# Mutating a minibinder against diphthamide biosynthesis protein 3

The target is diphthamide biosynthesis protein 3 from ants (Formicidae). Its site combines a stretch rich in aspartate and glutamate with a neighbouring patch of tyrosine, proline, cysteine and glycine.

Target sequence: MSRLDYYDEVEIEDFEYDEDEEVYYYPCPCGDQFQISLSDLAAGEEEVTCPSCSLVIKVIYDKEIFRIKQEELERKSDKKELATQQV

Starting binder, 72 residues: NHHNMRRMIIRRMMMILRRRIRRLKRRIRNFVALLMAGLPRVDREIVREMIRRAKRIIRRLRRMLRELERLD

Folding the sequences together gives this model.
């Protein structure tokens, strides 16, 4: 069941993305950060809990776009792994 | 009819931008109330930065909205 009382609803465009970790970050009023990975978004996750204060936000995004993005990254990883196995 | 379709697309984009602006304005209002409550678990400098960021986004969205209004 979907939660009806989020602290806030935040568009994914308002998050900051870390390409190396593949994680989206958004600041919490408590001074900590909300974090949600690309793989979590691709799996359809839309709730993020602050690890310090337990506030919950809803992430507004297009799940299909992120599922496609994750599949494309997996293809690149597979090609890179295959190339390193070649001797 | 190409004119009607183009106008409908522009108006939908404008509706989306207005909705985002309303959400950001509500967020700023809630942040200001949070600062005024004086709660000990709130990092006030972080909240002030979140307000500044939201205001910057609103300015960008208003600029985009004005440009779309010129096309409508």
């Amino acid at each position: 069941m979907s939660r009806l009382d989020y602290y806030d609803e935040v568009e994914i465009e308002d998050f900051e993305y870390d390409e190396d970790e593949e994680v989206y970050y958004y600041p919490c009023p408590c001074g900590d950060q909300f974090q949600i990975s690309l793989s979590d978004l691709a799996a359809g996750e839309e709730e993020v809990t602050c690890p310090s204060c337990s506030l919950v936000i809803k992430v507004i995004y297009d799940k299909e776009i992120f599922r496609i993005k994750q599949e494309e990254l997996e293809r690149k990883s597979d090609k890179k792994e295959l190339a390193t196995q070649q001797v | 009819n190409h004119h009607n379709m183009r106008r409908m697309i522009i108006r939908r984009m404008m509706m989306i931008l207005r909705r985002r602006i309303r959400r950001l304005k509500r967020r700023i209002r809630n942040f200001v109330a949070l600062l005024m409550a004086g709660l000990p678990r709130v990092d006030r400098e972080i909240v002030r930065e979140m307000i500044r960021r939201a205001k910057r986004i609103i300015r960008r969205l208003r600029r985009m909205l004005r440009e779309l209004e010129r096309l409508d």

All structures and outcomes here are computed, and nobody has measured binding. Each mutant is made from the best design so far and compared with it. Residues belong to the binder unless identified as the target's.

## Mutant 1: R27A

Is R27A predicted to strengthen binding to the target?

Prediction: No, binding gets much weaker. R27, in the first helix, forms salt bridges with target D8 and D14 and hydrogen-bonds to the backbone of target E9. Alanine can do none of this, which probably explains why the mutant finds no reliable placement. R27 stays.

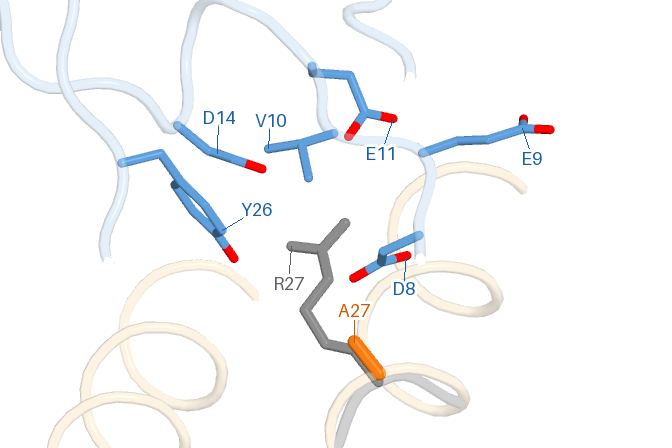
R27A laid onto the earlier pose, with the old side chain gray, the new one orange, and target D8, E9, E11 and D14 among the blue residues. Throughout, dashed lines are the polar contacts of just the one model drawn; only those that persist from model to model count as bonds in the text.

## Mutant 2: D43N

Would you classify D43N as likely affinity-enhancing, affinity-reducing or neutral?

Prediction: Affinity-enhancing. At this loop position, both residues make a backbone-to-backbone hydrogen bond with target P29 and rest against target G31. The contacts do not explain the gain, though removing a negative charge near an acidic target may help. D43N is carried forward.

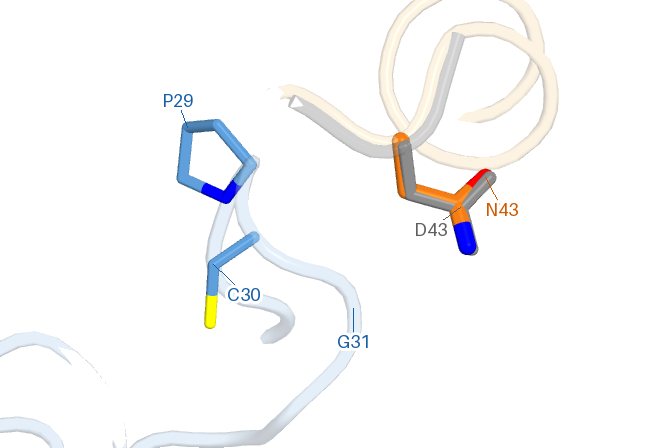
D43N beside target P29, C30 and G31.

## Mutant 3: F31L and R53E

Are F31L and R53E together expected to weaken or strengthen the association?

Prediction: They weaken it greatly. F31, in the first helix, only grazes target Y7 and P29. R53, in the second, hydrogen-bonds to the backbone of target D14 and pairs with target E16. The mutant has no dependable binding position. Repulsion of E53 is plausible, but this pair cannot separate the two effects. Neither is kept.

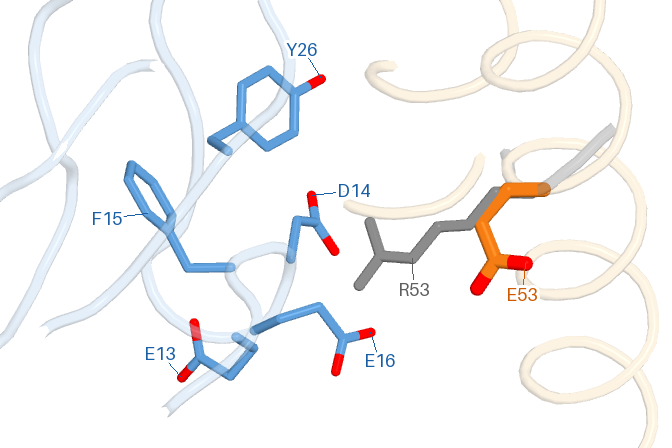
R53E laid onto the earlier pose, near target D14, F15 and E16.

## Mutant 4: I46Q

Would I46Q be expected to give the target a stronger partner than the best design so far?

Prediction: Yes, a stronger partner. I46, in the second helix, scarcely reaches target P27, C28 and G31. Glutamine settles against target P27 and G31 and hydrogen-bonds to the backbone of target C28, G31 and D32. Its amide seems to suit backbone groups that isoleucine cannot satisfy. I46Q is kept.

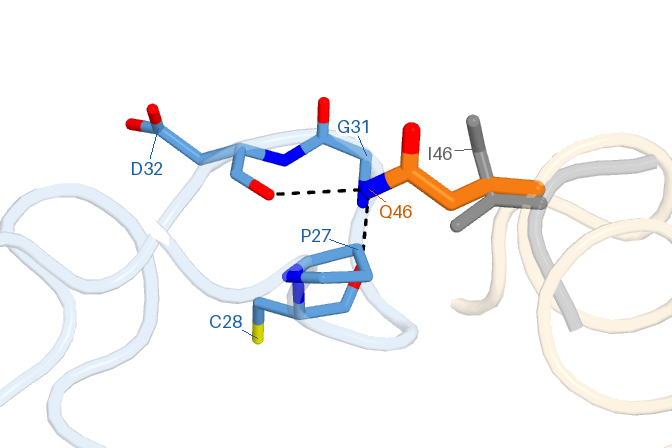
I46Q beside target P27, C28, G31 and D32.

## Mutant 5: R27E and M50H

Relative to the best design so far, would R27E with M50H be expected to raise or lower binding?

Prediction: Lower it sharply, most likely. R27E puts a negative charge where arginine pairs with target D8 and D14. M50H puts a polar ring where methionine, in the second helix, lies against target Y26, P27 and P29. Either could explain why no convincing complex forms, and both are discarded.

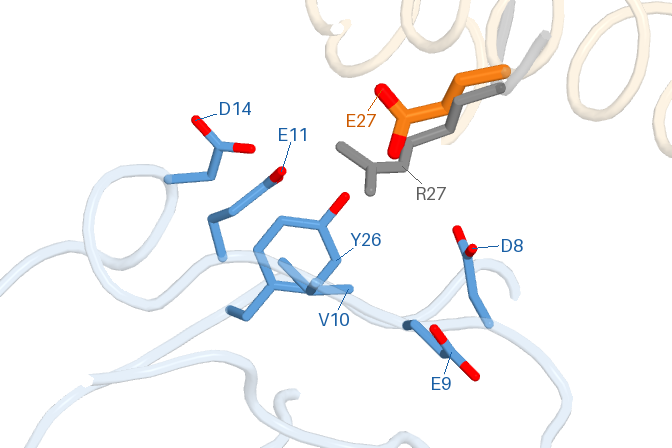
R27E laid onto the earlier pose, near target D8, E9 and D14.

## Mutant 6: R53E

True or false: R53E would outperform the best design so far in modelled binding.

Prediction: False, it would underperform badly. R53 hydrogen-bonds to the backbone of target D14, and with glutamate there the binder has no reliable placement. Glutamate's side chain cannot donate that bond and is probably repelled by nearby target acids. Here the reversal is damaging without F31L, and R53 stays.

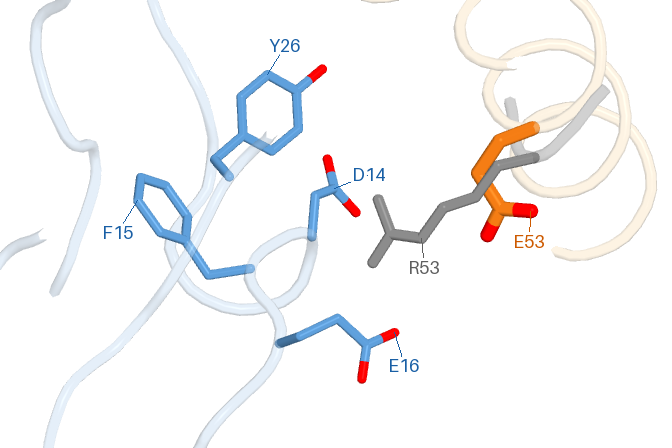
R53E near target D14, F15, E16 and Y26.

## Mutant 7: F31H and R44E

Are F31H and R44E together predicted to strengthen binding?

Prediction: Yes, they strengthen it. F31 brushes target Y7, Y26 and P29, while histidine brushes only Y7. Position 44, in the second helix, has no lasting target contact before or after. Elsewhere, binder R23 gains packing against target E11. These small shifts do not clearly explain the gain, and neither mutation can be credited alone. Both are carried forward.

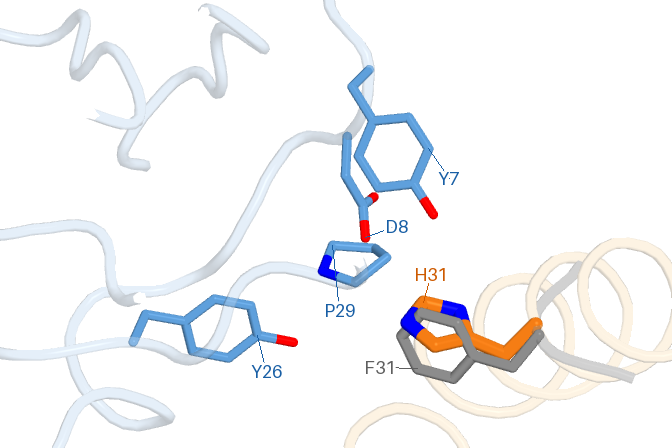
F31H near target Y7, D8, Y26 and P29.

## Mutant 8: H31N and E45R

Is H31N with E45R likely to be affinity-enhancing, affinity-reducing or neutral?

Prediction: Neutral. Asparagine turns a glancing contact with target Y7 into a hydrogen bond, while position 45, in the second helix, makes no steady contact either way. A new hydrogen bond need not pay off, perhaps because it replaces bonds to water. Neither mutation is kept.

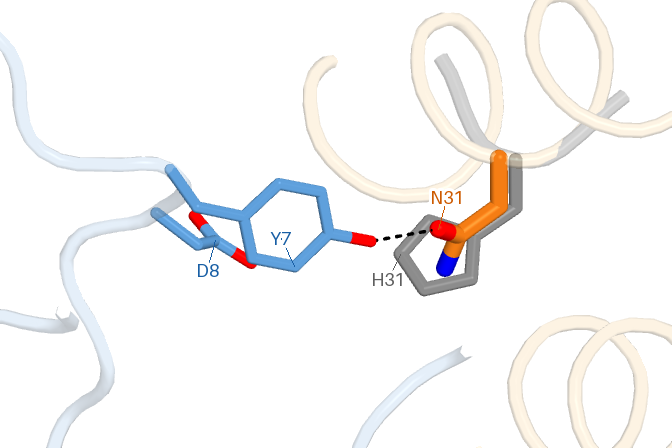
H31N beside target Y7 and D8.

## Mutant 9: R63E

Is R63E expected to weaken or strengthen the association?

Prediction: It does neither. Position 63, in the second helix, holds no steady target contact with either residue, although binder R27 gains packing against target D8. Charge reversal appears tolerable this far from the site. R63E is not adopted.

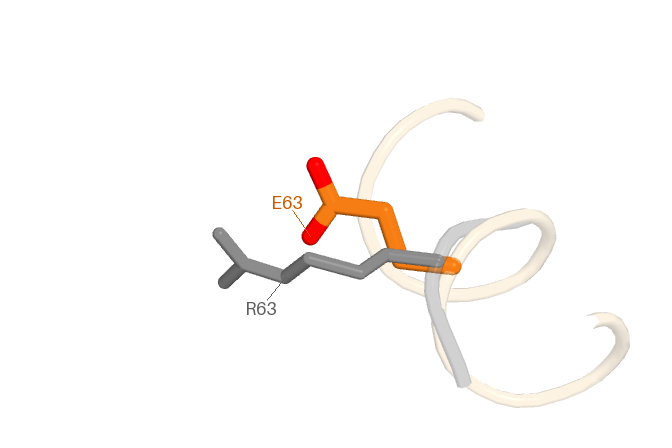
R63E, with no target residue close enough to draw.

## Mutant 10: I58K

Would I58K give the target a stronger predicted partner than the best design so far?

Prediction: No, a weaker one. Neither residue at this second-helix position engages the target, yet the binder sits differently. Replacing a hydrophobic side chain might disturb the binder's own packing, but the contacts give no direct explanation. The mutant is set aside.

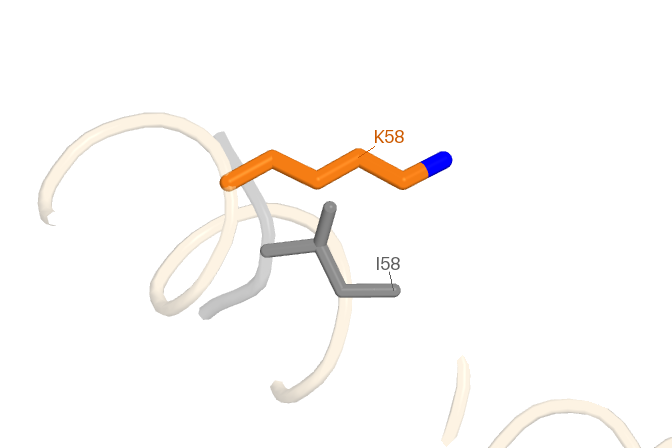
I58K, with the old binder laid onto the new pose and no target residue close enough to draw.

## Mutant 11: R20Y

Would R20Y be expected to raise or lower binding?

Prediction: Lower it greatly, most likely. R20, in the first helix, leans on target E11 and forms a salt bridge with target D14. Tyrosine touches both and hydrogen-bonds to that aspartate, while binder H31 gains packing against target Y7. These contacts apparently cannot replace the charge pairing. R20 stays.

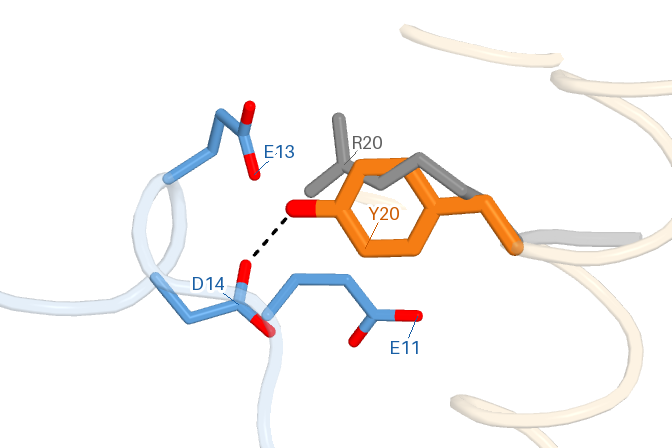
R20Y beside target E11, E13 and D14.

## Mutant 12: A54D and I58K

True or false: A54D with I58K would outperform the best design so far in modelled binding.

Prediction: True, it would outperform it. In the second helix, A54 has no steady target contact, whereas aspartate just reaches target Y26. Position 58 remains out of contact, and binder R20 gains packing against target E13. Since I58K alone does worse, A54D appears responsible, at least alongside K58, though such light contacts hardly explain why. Both are kept.

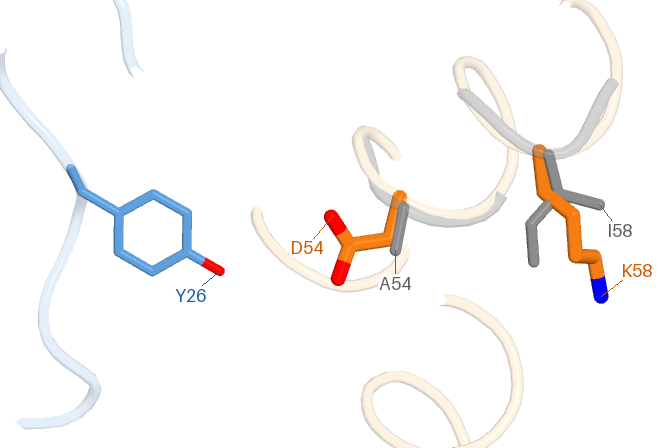
A54D and I58K, shown with target Y26.

## Mutant 13: R20K and N43Y

Are R20K and N43Y together predicted to strengthen binding?

Prediction: No, binding gets far weaker. R20 now forms salt bridges with target E11 and D14, while N43 bonds to the backbone of target P29 and nestles against target C30 and G31. The mutant lacks a credible bound arrangement. Lysine keeps the charge but has less reach, and tyrosine may crowd the loop, so either could be responsible. Both are dropped.

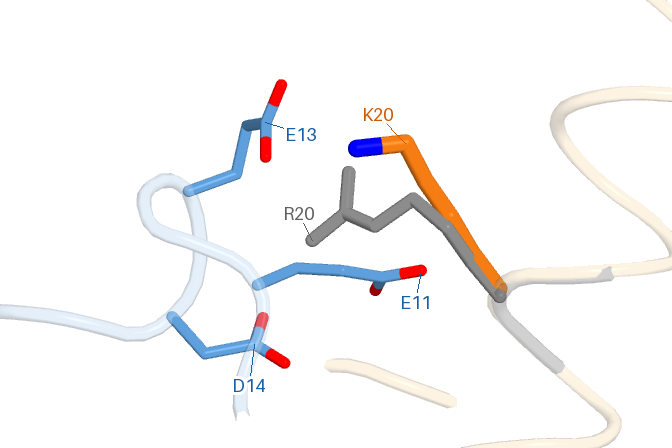
R20K laid onto the earlier pose, near target E11, E13 and D14.

## Mutant 14: R41E

Would you classify R41E as likely affinity-enhancing, affinity-reducing or neutral?

Prediction: Strongly affinity-reducing. R41, in the loop, only skims target P29 and C30, yet with glutamate the binder cannot be placed reliably. Those faint contacts do not account for so large a loss, though longer-range repulsion from the acidic target might. R41 stays.

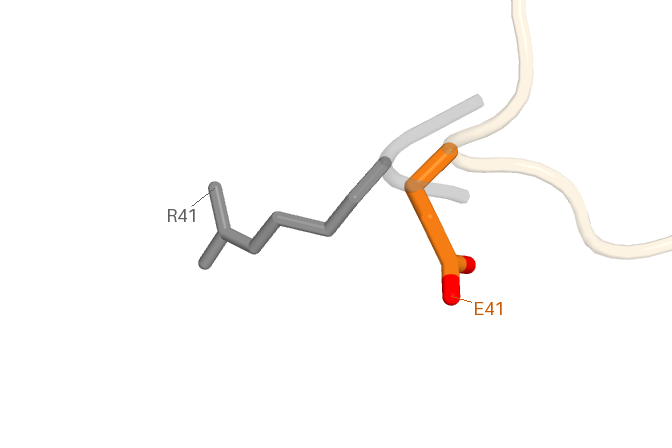
R41E laid onto the earlier pose, with no target residue close enough to draw.

## Mutant 15: L34N and Q46M

Are L34N and Q46M together expected to weaken or strengthen the association?

Prediction: They weaken it greatly. In the first helix, L34N trades packing against target P29 for a hydrogen bond to target Y7. Q46M still touches target G31 but loses contact with target P27 and the hydrogen bonds to the target backbone. Binder R27 gains a salt bridge with target E11, which apparently cannot compensate. Either mutation may cause the loss, and neither is kept.

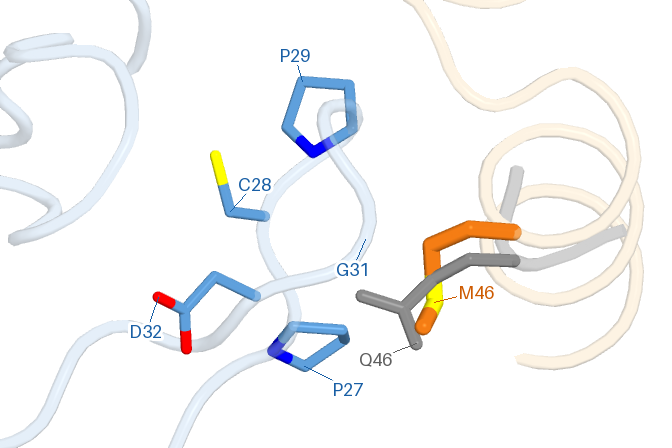
Q46M beside target P27, C28, G31 and D32.

## Mutant 16: R27Y and D54E

Would R27Y with D54E be expected to give the target a stronger partner?

Prediction: No, a much weaker one. Tyrosine cannot reproduce the salt bridges from R27 to target D8 and D14, while D54E lengthens a side chain that only grazes target Y26. No trustworthy placement emerges. Losing R27 is the likelier cause, given R27A, but D54E is not tested alone. Both are discarded.

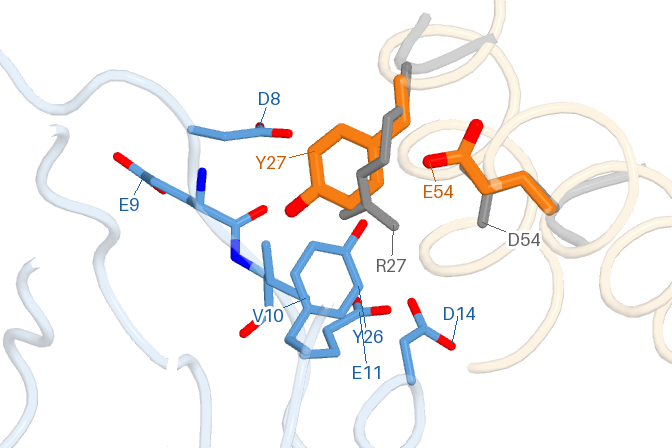
R27Y and D54E laid onto the earlier pose, with target D8, D14 and Y26.

## Mutant 17: L34A and R41A

Relative to the best design so far, would L34A with R41A be expected to raise or lower binding?

Prediction: Lower it, most likely. A34 loses leucine's contact with target P29, while A41 skims target P29 and C30 as arginine does. Binder R23 gains packing against target E9, and R27 gains packing against target D8 and a salt bridge with target E11. The lost nonpolar contact, the lost charge or both may outweigh these additions. Neither mutation is kept.

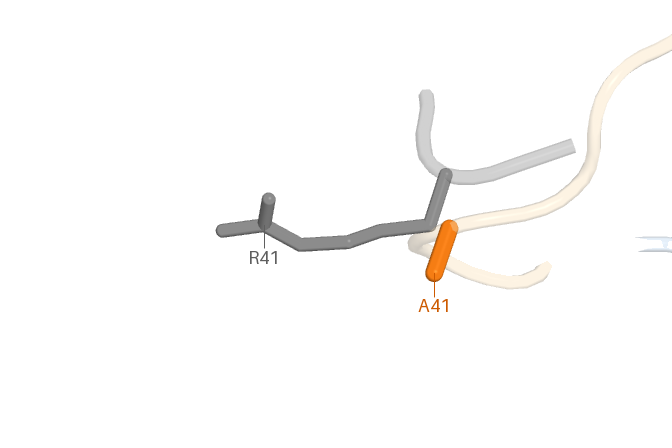
R41A, with no target residue close enough to draw.

## Mutant 18: R27G

True or false: R27G would outperform the best design so far in modelled binding.

Prediction: False, it would fall far short. R27 pairs with target D8 and D14, bonds to the backbone of target E9 and rests on target V10. Glycine offers no side chain and may also loosen the helix, and no reliable complex results. As with every replacement here, losing arginine's interactions seems the common cause. R27 stays.

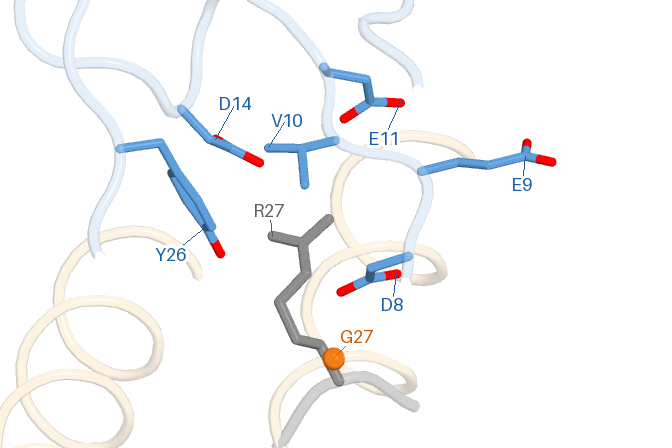
R27G laid onto the earlier pose, near target D8, E9, V10 and D14.

## The final design

The best design overall is mutant 12, which carries F31H, D43N, R44E, I46Q, A54D and I58K. It is predicted to bind far better than the starting design, with a confidently modelled interface.

Final sequence: NHHNMRRMIIRRMMMILRRRIRRLKRRIRNHVALLMAGLPRVNEEQVREMIRRDKRIKRRLRRMLRELERLD

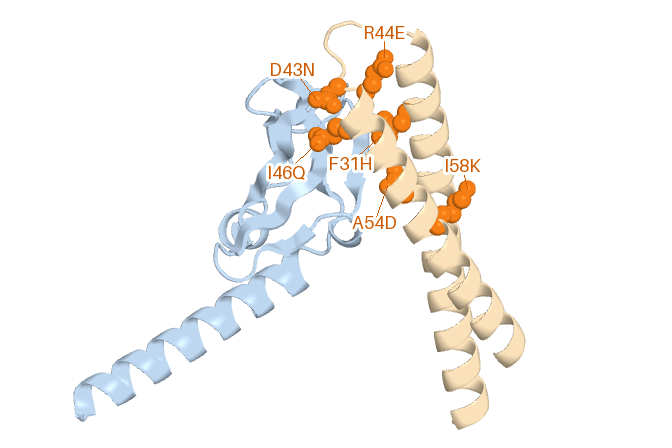
The final complex, with the target pale blue, the binder pale orange and side chains that differ from the start as orange spheres.

## What this target wants from a binder

The predictions favor arginines facing the target's acidic stretch: R20 with target E11 and D14, R23 with target E9 and E11, R27 with target D8 and D14, and R53 with target E16 and the backbone of target D14.

Along target Y26 to D32, they favor nonpolar packing combined with backbone hydrogen bonds. Binder L34, V47 and M50 cover target P29, with M50 extending to target Y26 and P27. Glutamine at binder position 46 bonds to the target backbone, and neutral asparagine suits position 43 better than aspartate. The case for R23 and V47 rests on contacts alone, and L34 and M50 are changed only alongside other mutations.

The predictions argue against replacing R27, putting tyrosine at position 20, placing glutamate at 41 or 53, or using I58K without A54D. Where a charge sits seems to matter more than the total, since acidic residues are accommodated at binder positions 44, 54 and 63.